Side-chain swaps in an antibody Fv against a Spiroplasma PTS EIIB protein

The target was a PTS EIIB type-3 domain-containing protein from Spiroplasma, with this sequence: MKKICLVCSAGISTKTIVEKINNVLVQDNKEWKFEAVTVNNLNINDYDIVLLTPQVEYLKNKIIGMLPENKDIKVEVLPSNLYVKNDANSIIDFTANI

The starting Fv, its heavy chain (HC) and light chain (LC) each numbered sequentially, was: VH: EVQLVESGGGLIQPGGSLRLSCAASGLSVGDNHMSWVRQAPGKGLEWVSVIMILGVPSYADSVKGRFTISRDNSKNTLYLQMNSLRAEDTAVYYCARLGNGLDSWGQGTLVTVSS VL: DIQMTQSPSSLSASVGDRVTITCQASQDVNNLLNWYQQKPGKAPKLLIYDASKLHTGVPSRFSGSGSGTDFTFTISSLQPEDIATYYCQQDLIIPFTFGQGTRLEIK

A model of the two together, with the target as the first chain:
């Protein structure tokens, strides 16, 4: 089971899109799970992929600096157009190509 | 070599509107996170707004719905549109780059909201 | 919102003194805590970012420490040009709140 977090800031709701994504993943029998996480509650060791919403993009380098040396955790920023579109399949496709 | 120069401040009545500009040189406003910070006379600093490199804005609750941050990359200029101005919006307004902290600041422009 | 509380609100010290200012965050901000200096009539200037890292060109007499909720700013040997108001600011969680400031004067 690959674990992916979508990291947001206060005042941005990502729970709805994460629910949509997980429904698609179950329908497709894909062994992935997305979770909505606020930046102050992020435990980076829980995830294989960390996706940053554009609103928390400024934290990318600082989050990379928190990575454990012996884990292969990917940190990427979700493009603004995919974030605004709010489409589960587009986000899944982006995530697959990391 | 980074310069940020604010303009557009002045005296305005409550309920009025004003647009602040921040002309940048030595950096591109489209390649940096850019922020507005204000300081009421004799008071401390208050963060107002940021626009991220990817164009996503965020605001302090005190200005949300009344202020709009924007930029024009072709003019290398950051803007703050201020509507429904109140006496408590009276402040010097600074533009700044958000890097590791707010690492470049303009000189500020004074906005006075008074009847 | 994360409240940032500085102590003391003002202080006086002599040239050569060690000066300490504290900043407390109402929630854990990890190490995303900045310190700024503002001289009268001037824009603020970044001194320290990420709690302890000196911004380019900042004299080594300035230092910062702490993590989580409790942070300390230190001037190891006060100079006359250090008369200013000092602000902490967290930049982990929007809104990026400042402390109320600490006014530093020379005795």

All structures and outcomes here were predicted rather than measured, and real binding may differ.

The first variant carried LC D91->I in CDR-L3, replacing an aspartate that formed a salt bridge with target K62. It was predicted to bind worse than the starting design, which remained the template, meaning the best design so far. The variant could not be placed reliably on the target. Isoleucine cannot pair with a lysine's charge, so losing the bridge was the likely cost.

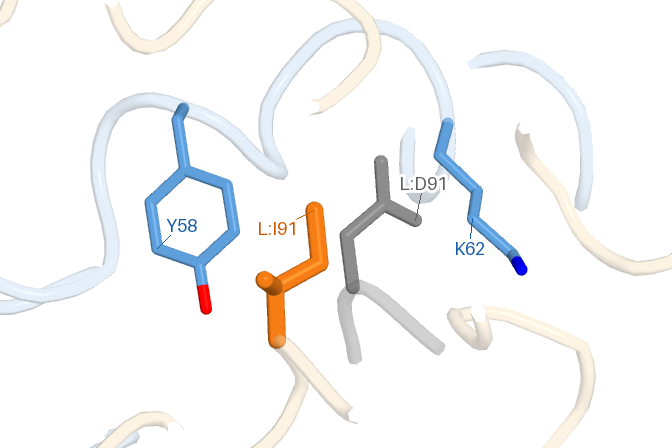
LC D91->I is shown near target Y58 and K62, with the old side chain gray, the new one orange and target residues blue. Dashes in these pictures mark polar contacts in a single prediction; only those that persist from model to model count as bonds in the text.

LC D91->Q/I94->V replaced the same bridging aspartate and shortened a CDR-L3 isoleucine that grazed target S9, Q55 and Y58. The pair was inferior by the score, and its binding position was uncertain. Glutamine is polar but neutral, hinting that the charge itself mattered, although the valine may have contributed.

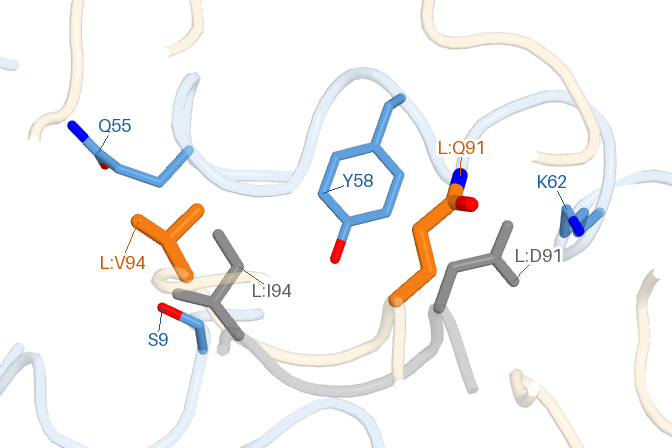
LC D91->Q/I94->V is shown with target S9, Q55, Y58 and K62.

HC L54->E/LC L32->M changed a CDR-H2 leucine resting against target E57 and a CDR-L1 leucine lying against target K62. These swaps were expected to reduce affinity, and no dependable complex emerged. A glutamate beside target E57 could be repelled, but its effect could not be separated from the methionine's.

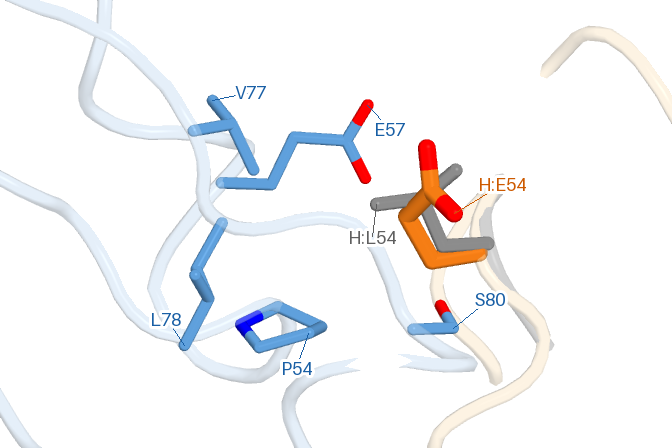
HC L54->E is overlaid on the template's pose beside target P54, E57, V77, L78 and S80.

The same two leucines, in contact with target E57 and K62, were exchanged in HC L54->I/LC L32->K. Predicted binding was worse, with the new contacts unresolved. Lysine may have brought a like charge too close to target K62, and isoleucine, which branches nearer the backbone, may not have fitted the leucine's space.

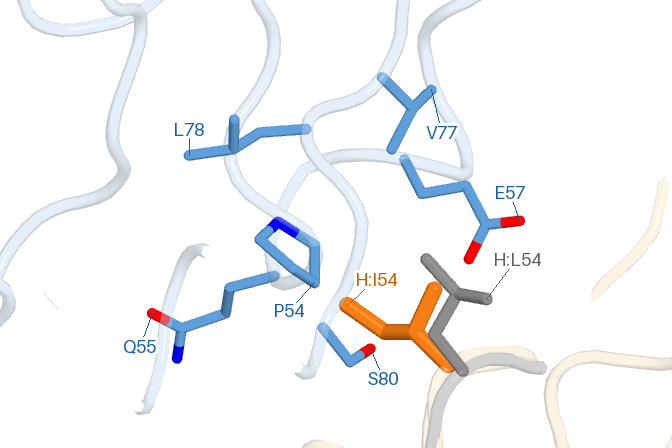
HC L54->I is overlaid on the template's pose beside target P54, Q55, E57, V77, L78 and S80.

LC F96->R replaced a CDR-L3 ring that packed against target Y58. By the score, this variant was inferior to the template. It had no trustworthy pose, but the single swap suggested that the tyrosine was better served by an aromatic neighbor than by a charged group that is costly to remove from water.

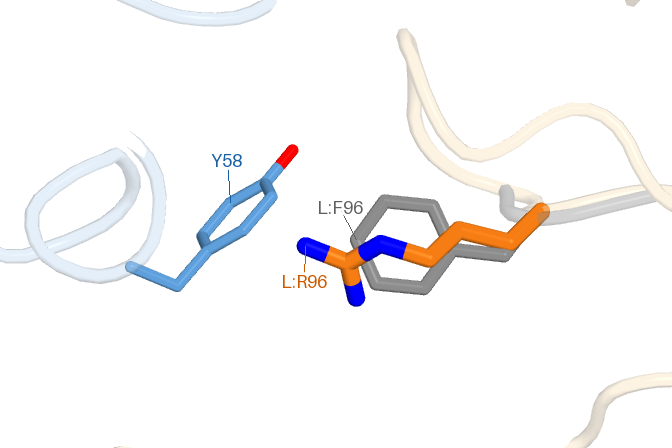
LC F96->R is laid onto the template's pose next to target Y58.

HC S58->P/L98->P put prolines in place of a CDR-H2 serine that brushed target Q55 and a CDR-H3 leucine that leaned on target Y58. The variant was predicted to bind worse, and its placement was unclear. Proline restricts the backbone and removes an amide hydrogen, so either loop could have been distorted.

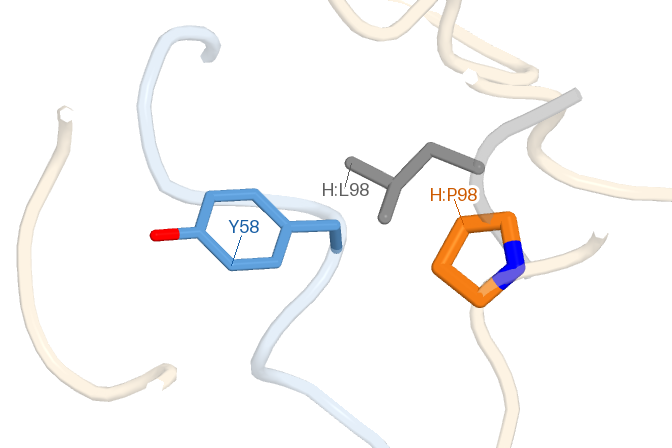
HC L98->P is shown with target Y58.

HC L54->D changed only the leucine lying against target E57. A reduction in affinity was expected, and the model settled on no clear arrangement. Aspartate offers less nonpolar surface and would set one acid beside another, an explanation that also fitted the earlier variant with glutamate here.

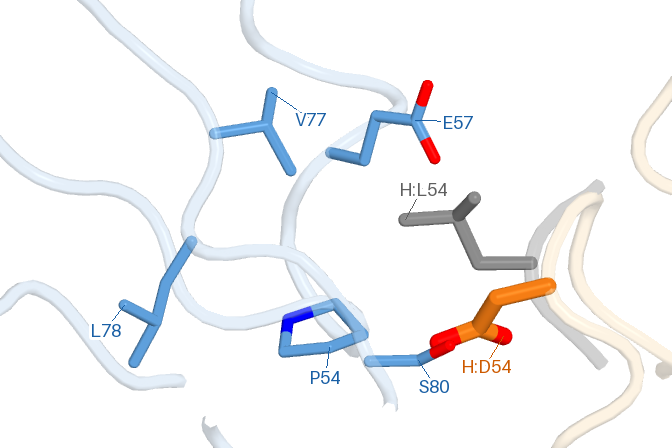
HC L54->D is shown among target P54, E57, V77, L78 and S80.

In CDR-H2, HC M52->D/S58->T replaced a methionine packed against target Y58 and the serine at the edge of target Q55. The result was inferior by the score, without a reliable structure to inspect. Aspartate seemed a poor substitute for a flexible, nonpolar partner of the ring, though the threonine was not tested alone.

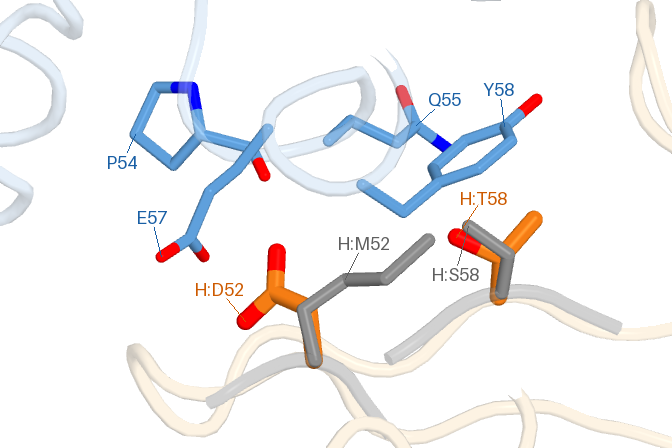
HC M52->D/S58->T is superimposed on the template's pose with target P54, Q55, E57 and Y58.

LC D50->Y/D91->S exchanged both aspartates that formed salt bridges with target K62, one in CDR-L2 and one in CDR-L3. This was expected to reduce affinity. New contacts could not be assigned, but leaving the lysine without either acidic partner was a plausible cause.

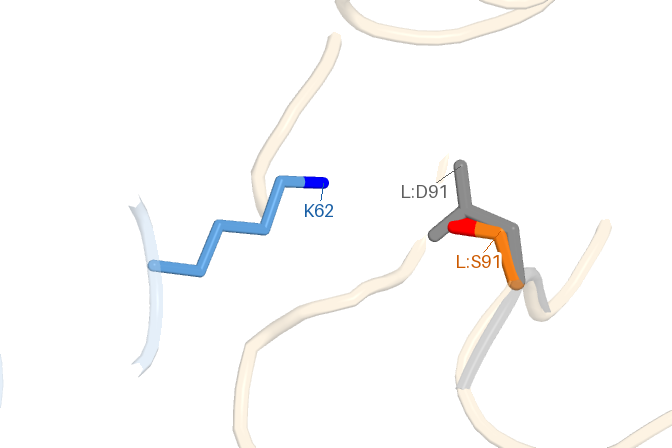
LC D91->S is laid onto the template's pose beside target K62.

HC L54->P/LC I93->T altered the leucine on target E57 and a CDR-L3 isoleucine on target N40. The model predicted worse binding and gave no firm pose. Proline may have bent CDR-H2 or given up the leucine's packing, while the threonine's share remained unknown.

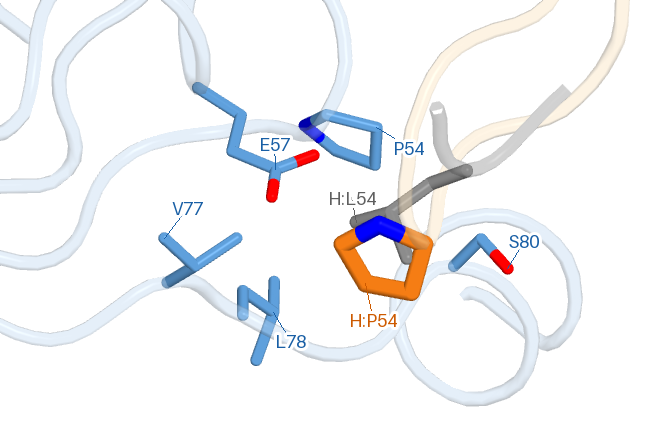
HC L54->P is shown with target P54, E57, V77, L78 and S80.

HC H33->R/LC N30->S replaced a CDR-H1 histidine set against target E57 and Y58, along with a CDR-L1 asparagine that only just reached target M66. The combination was inferior by the score and could not be positioned with confidence. Arginine can pair with glutamate, but it may have been too long for this space.

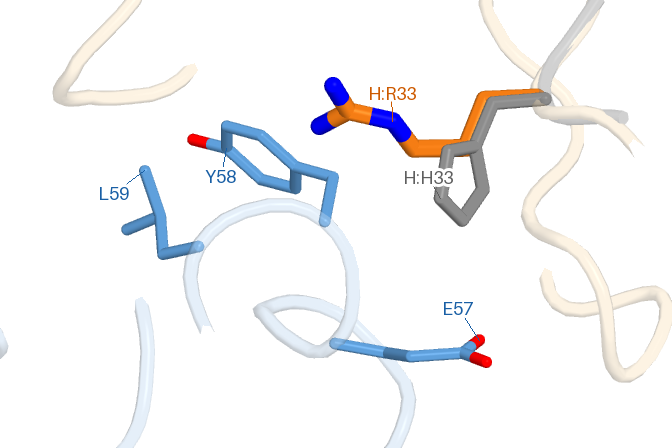
HC H33->R is overlaid on the template's pose with target E57, Y58 and L59.

LC L32->V/L92->D shortened the leucine beside target K62 and replaced a CDR-L3 leucine that contacted target V39 and N40 and made a backbone hydrogen bond with target Y58. The variant was predicted to bind worse, its geometry left in doubt. Either swap could have cost nonpolar contact, and a carboxylate is an unfavorable neighbor for a valine.

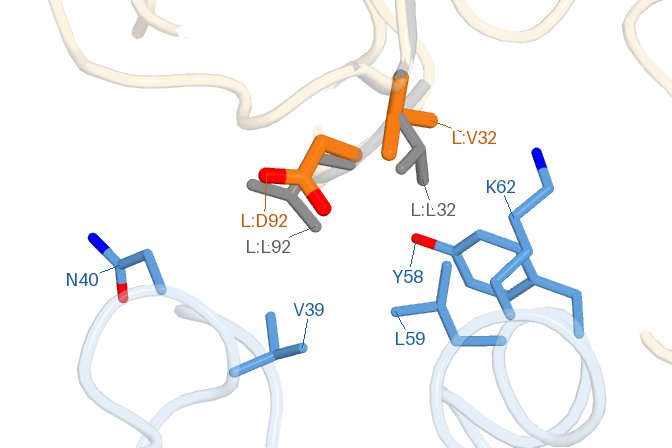
LC L32->V/L92->D is superimposed on the template's pose with target V39, N40, Y58, L59 and K62.

HC H33->R then appeared alone, replacing the histidine against target E57 and Y58. It was expected to reduce affinity, so the starting design was still the template. Although no convincing complex was obtained, arginine was evidently unfavorable without help from the LC N30 swap. The compact ring probably fitted better.

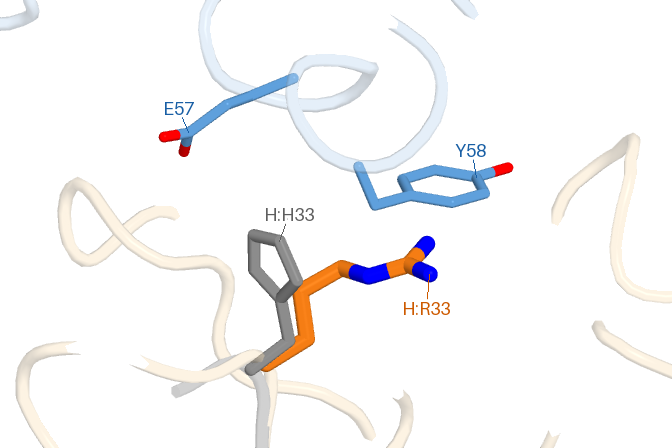
HC H33->R is laid onto the template's pose beside target E57 and Y58.

HC P57->T replaced a CDR-H2 proline that had no consistent contact with the target. This variant was predicted to bind far better and became the template. The threonine made no consistent contact either, but its neighbors gained some. HC M52 now packed against target E57, while HC L54 formed a backbone hydrogen bond with that glutamate and reached target V77. HC L98 lost its contact with target Y58. The effect appeared to be indirect: removing the proline's constraint may have let the loop settle more closely against the target.

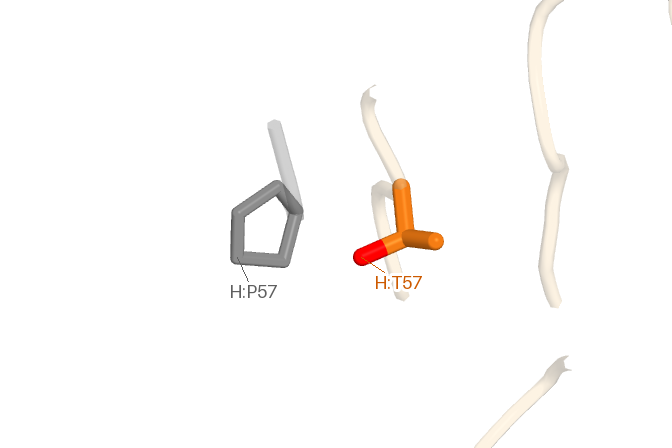
HC P57->T is shown, with no target residue near enough to be drawn.

HC V56->Y/LC I93->G changed a CDR-H2 valine resting on target P54 and the isoleucine that, in this template, touched target A10 and N40. The pair was superior by the score and was carried forward. The tyrosine spanned target P54 and Q55, and the glycine made a backbone hydrogen bond with target Y58. Further backbone hydrogen bonds joined LC D91 to target Y58 and LC D28 to target N40, and HC L98 returned to target Y58. Packing was lost between HC M52 and target Q55, and between LC I94 and target Y58. The larger ring probably covered more surface, while glycine may have freed CDR-L3 to turn its backbone toward the target. Neither swap could be credited separately.

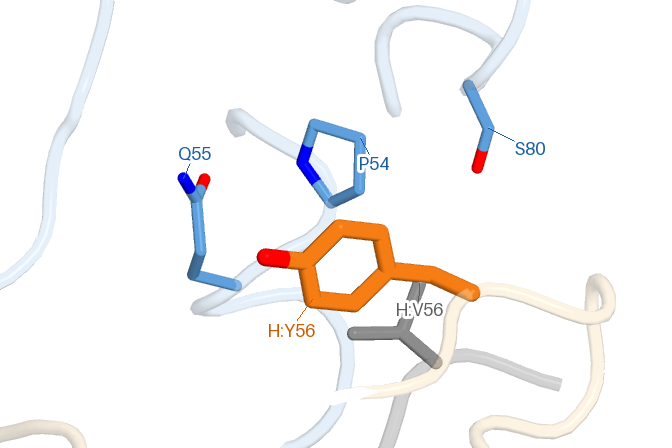
HC V56->Y is shown with target P54, Q55 and S80.

LC N30->I/L92->I replaced the asparagine, now lightly touching target N40, and the leucine that lay on target V39 and N40 with its backbone bond to target Y58. Together the swaps were expected to enhance affinity, and both were kept. LC I30 packed against target V39 and N40, while LC I92 retained the valine contact and the backbone bond. The bond between LC D28 and target N40 disappeared. Two nonpolar side chains may have enclosed target V39 better than one, and unlike the earlier aspartate, LC I92 kept that position hydrophobic. Their individual contributions were not resolved.

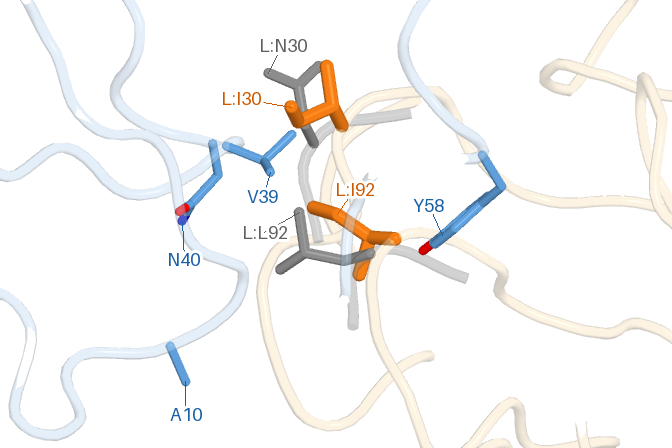
LC N30->I/L92->I is shown with target A10, V39, N40 and Y58.

The best design overall combined HC V56->Y/P57->T with LC N30->I/L92->I/I93->G. It had a confidently modelled interface and was predicted to bind far better than the start. Its sequence was: VH: EVQLVESGGGLIQPGGSLRLSCAASGLSVGDNHMSWVRQAPGKGLEWVSVIMILGYTSYADSVKGRFTISRDNSKNTLYLQMNSLRAEDTAVYYCARLGNGLDSWGQGTLVTVSS VL: DIQMTQSPSSLSASVGDRVTITCQASQDVINLLNWYQQKPGKAPKLLIYDASKLHTGVPSRFSGSGSGTDFTFTISSLQPEDIATYYCQQDIGIPFTFGQGTRLEIK

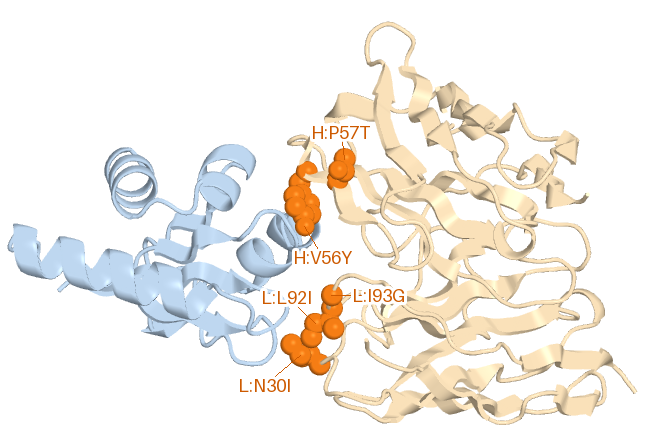
The whole final complex is shown with the target pale blue, the binder pale orange and the side chains that differ from the start as orange spheres.

The predictions favored a binder built around target Y58, with rings and nonpolar side chains at HC H33, M52 and L98 and LC F96, and backbone hydrogen bonds from LC positions 91 to 93. They also favored leucine at HC 54 against target E57 and V77, and threonine over proline at HC 57. Tyrosine at HC 56, over target P54 and Q55, was favored jointly with glycine at LC 93, as were the paired isoleucines at LC 30 and 92 around target V39. Target K62 was served by packing from LC L32 and a salt bridge from LC D50. Aspartate was also preferred at LC 91 in the starting design, although its salt bridge was absent from the final model.

The clearest things to avoid, by these predictions, were arginine at HC 33 or LC 96, aspartate at HC 54 and isoleucine at LC 91. Paired swaps argued more tentatively against new prolines in the contacting loops and against charges at HC 52, LC 32 and LC 92, where nonpolar packing appeared to suit this target.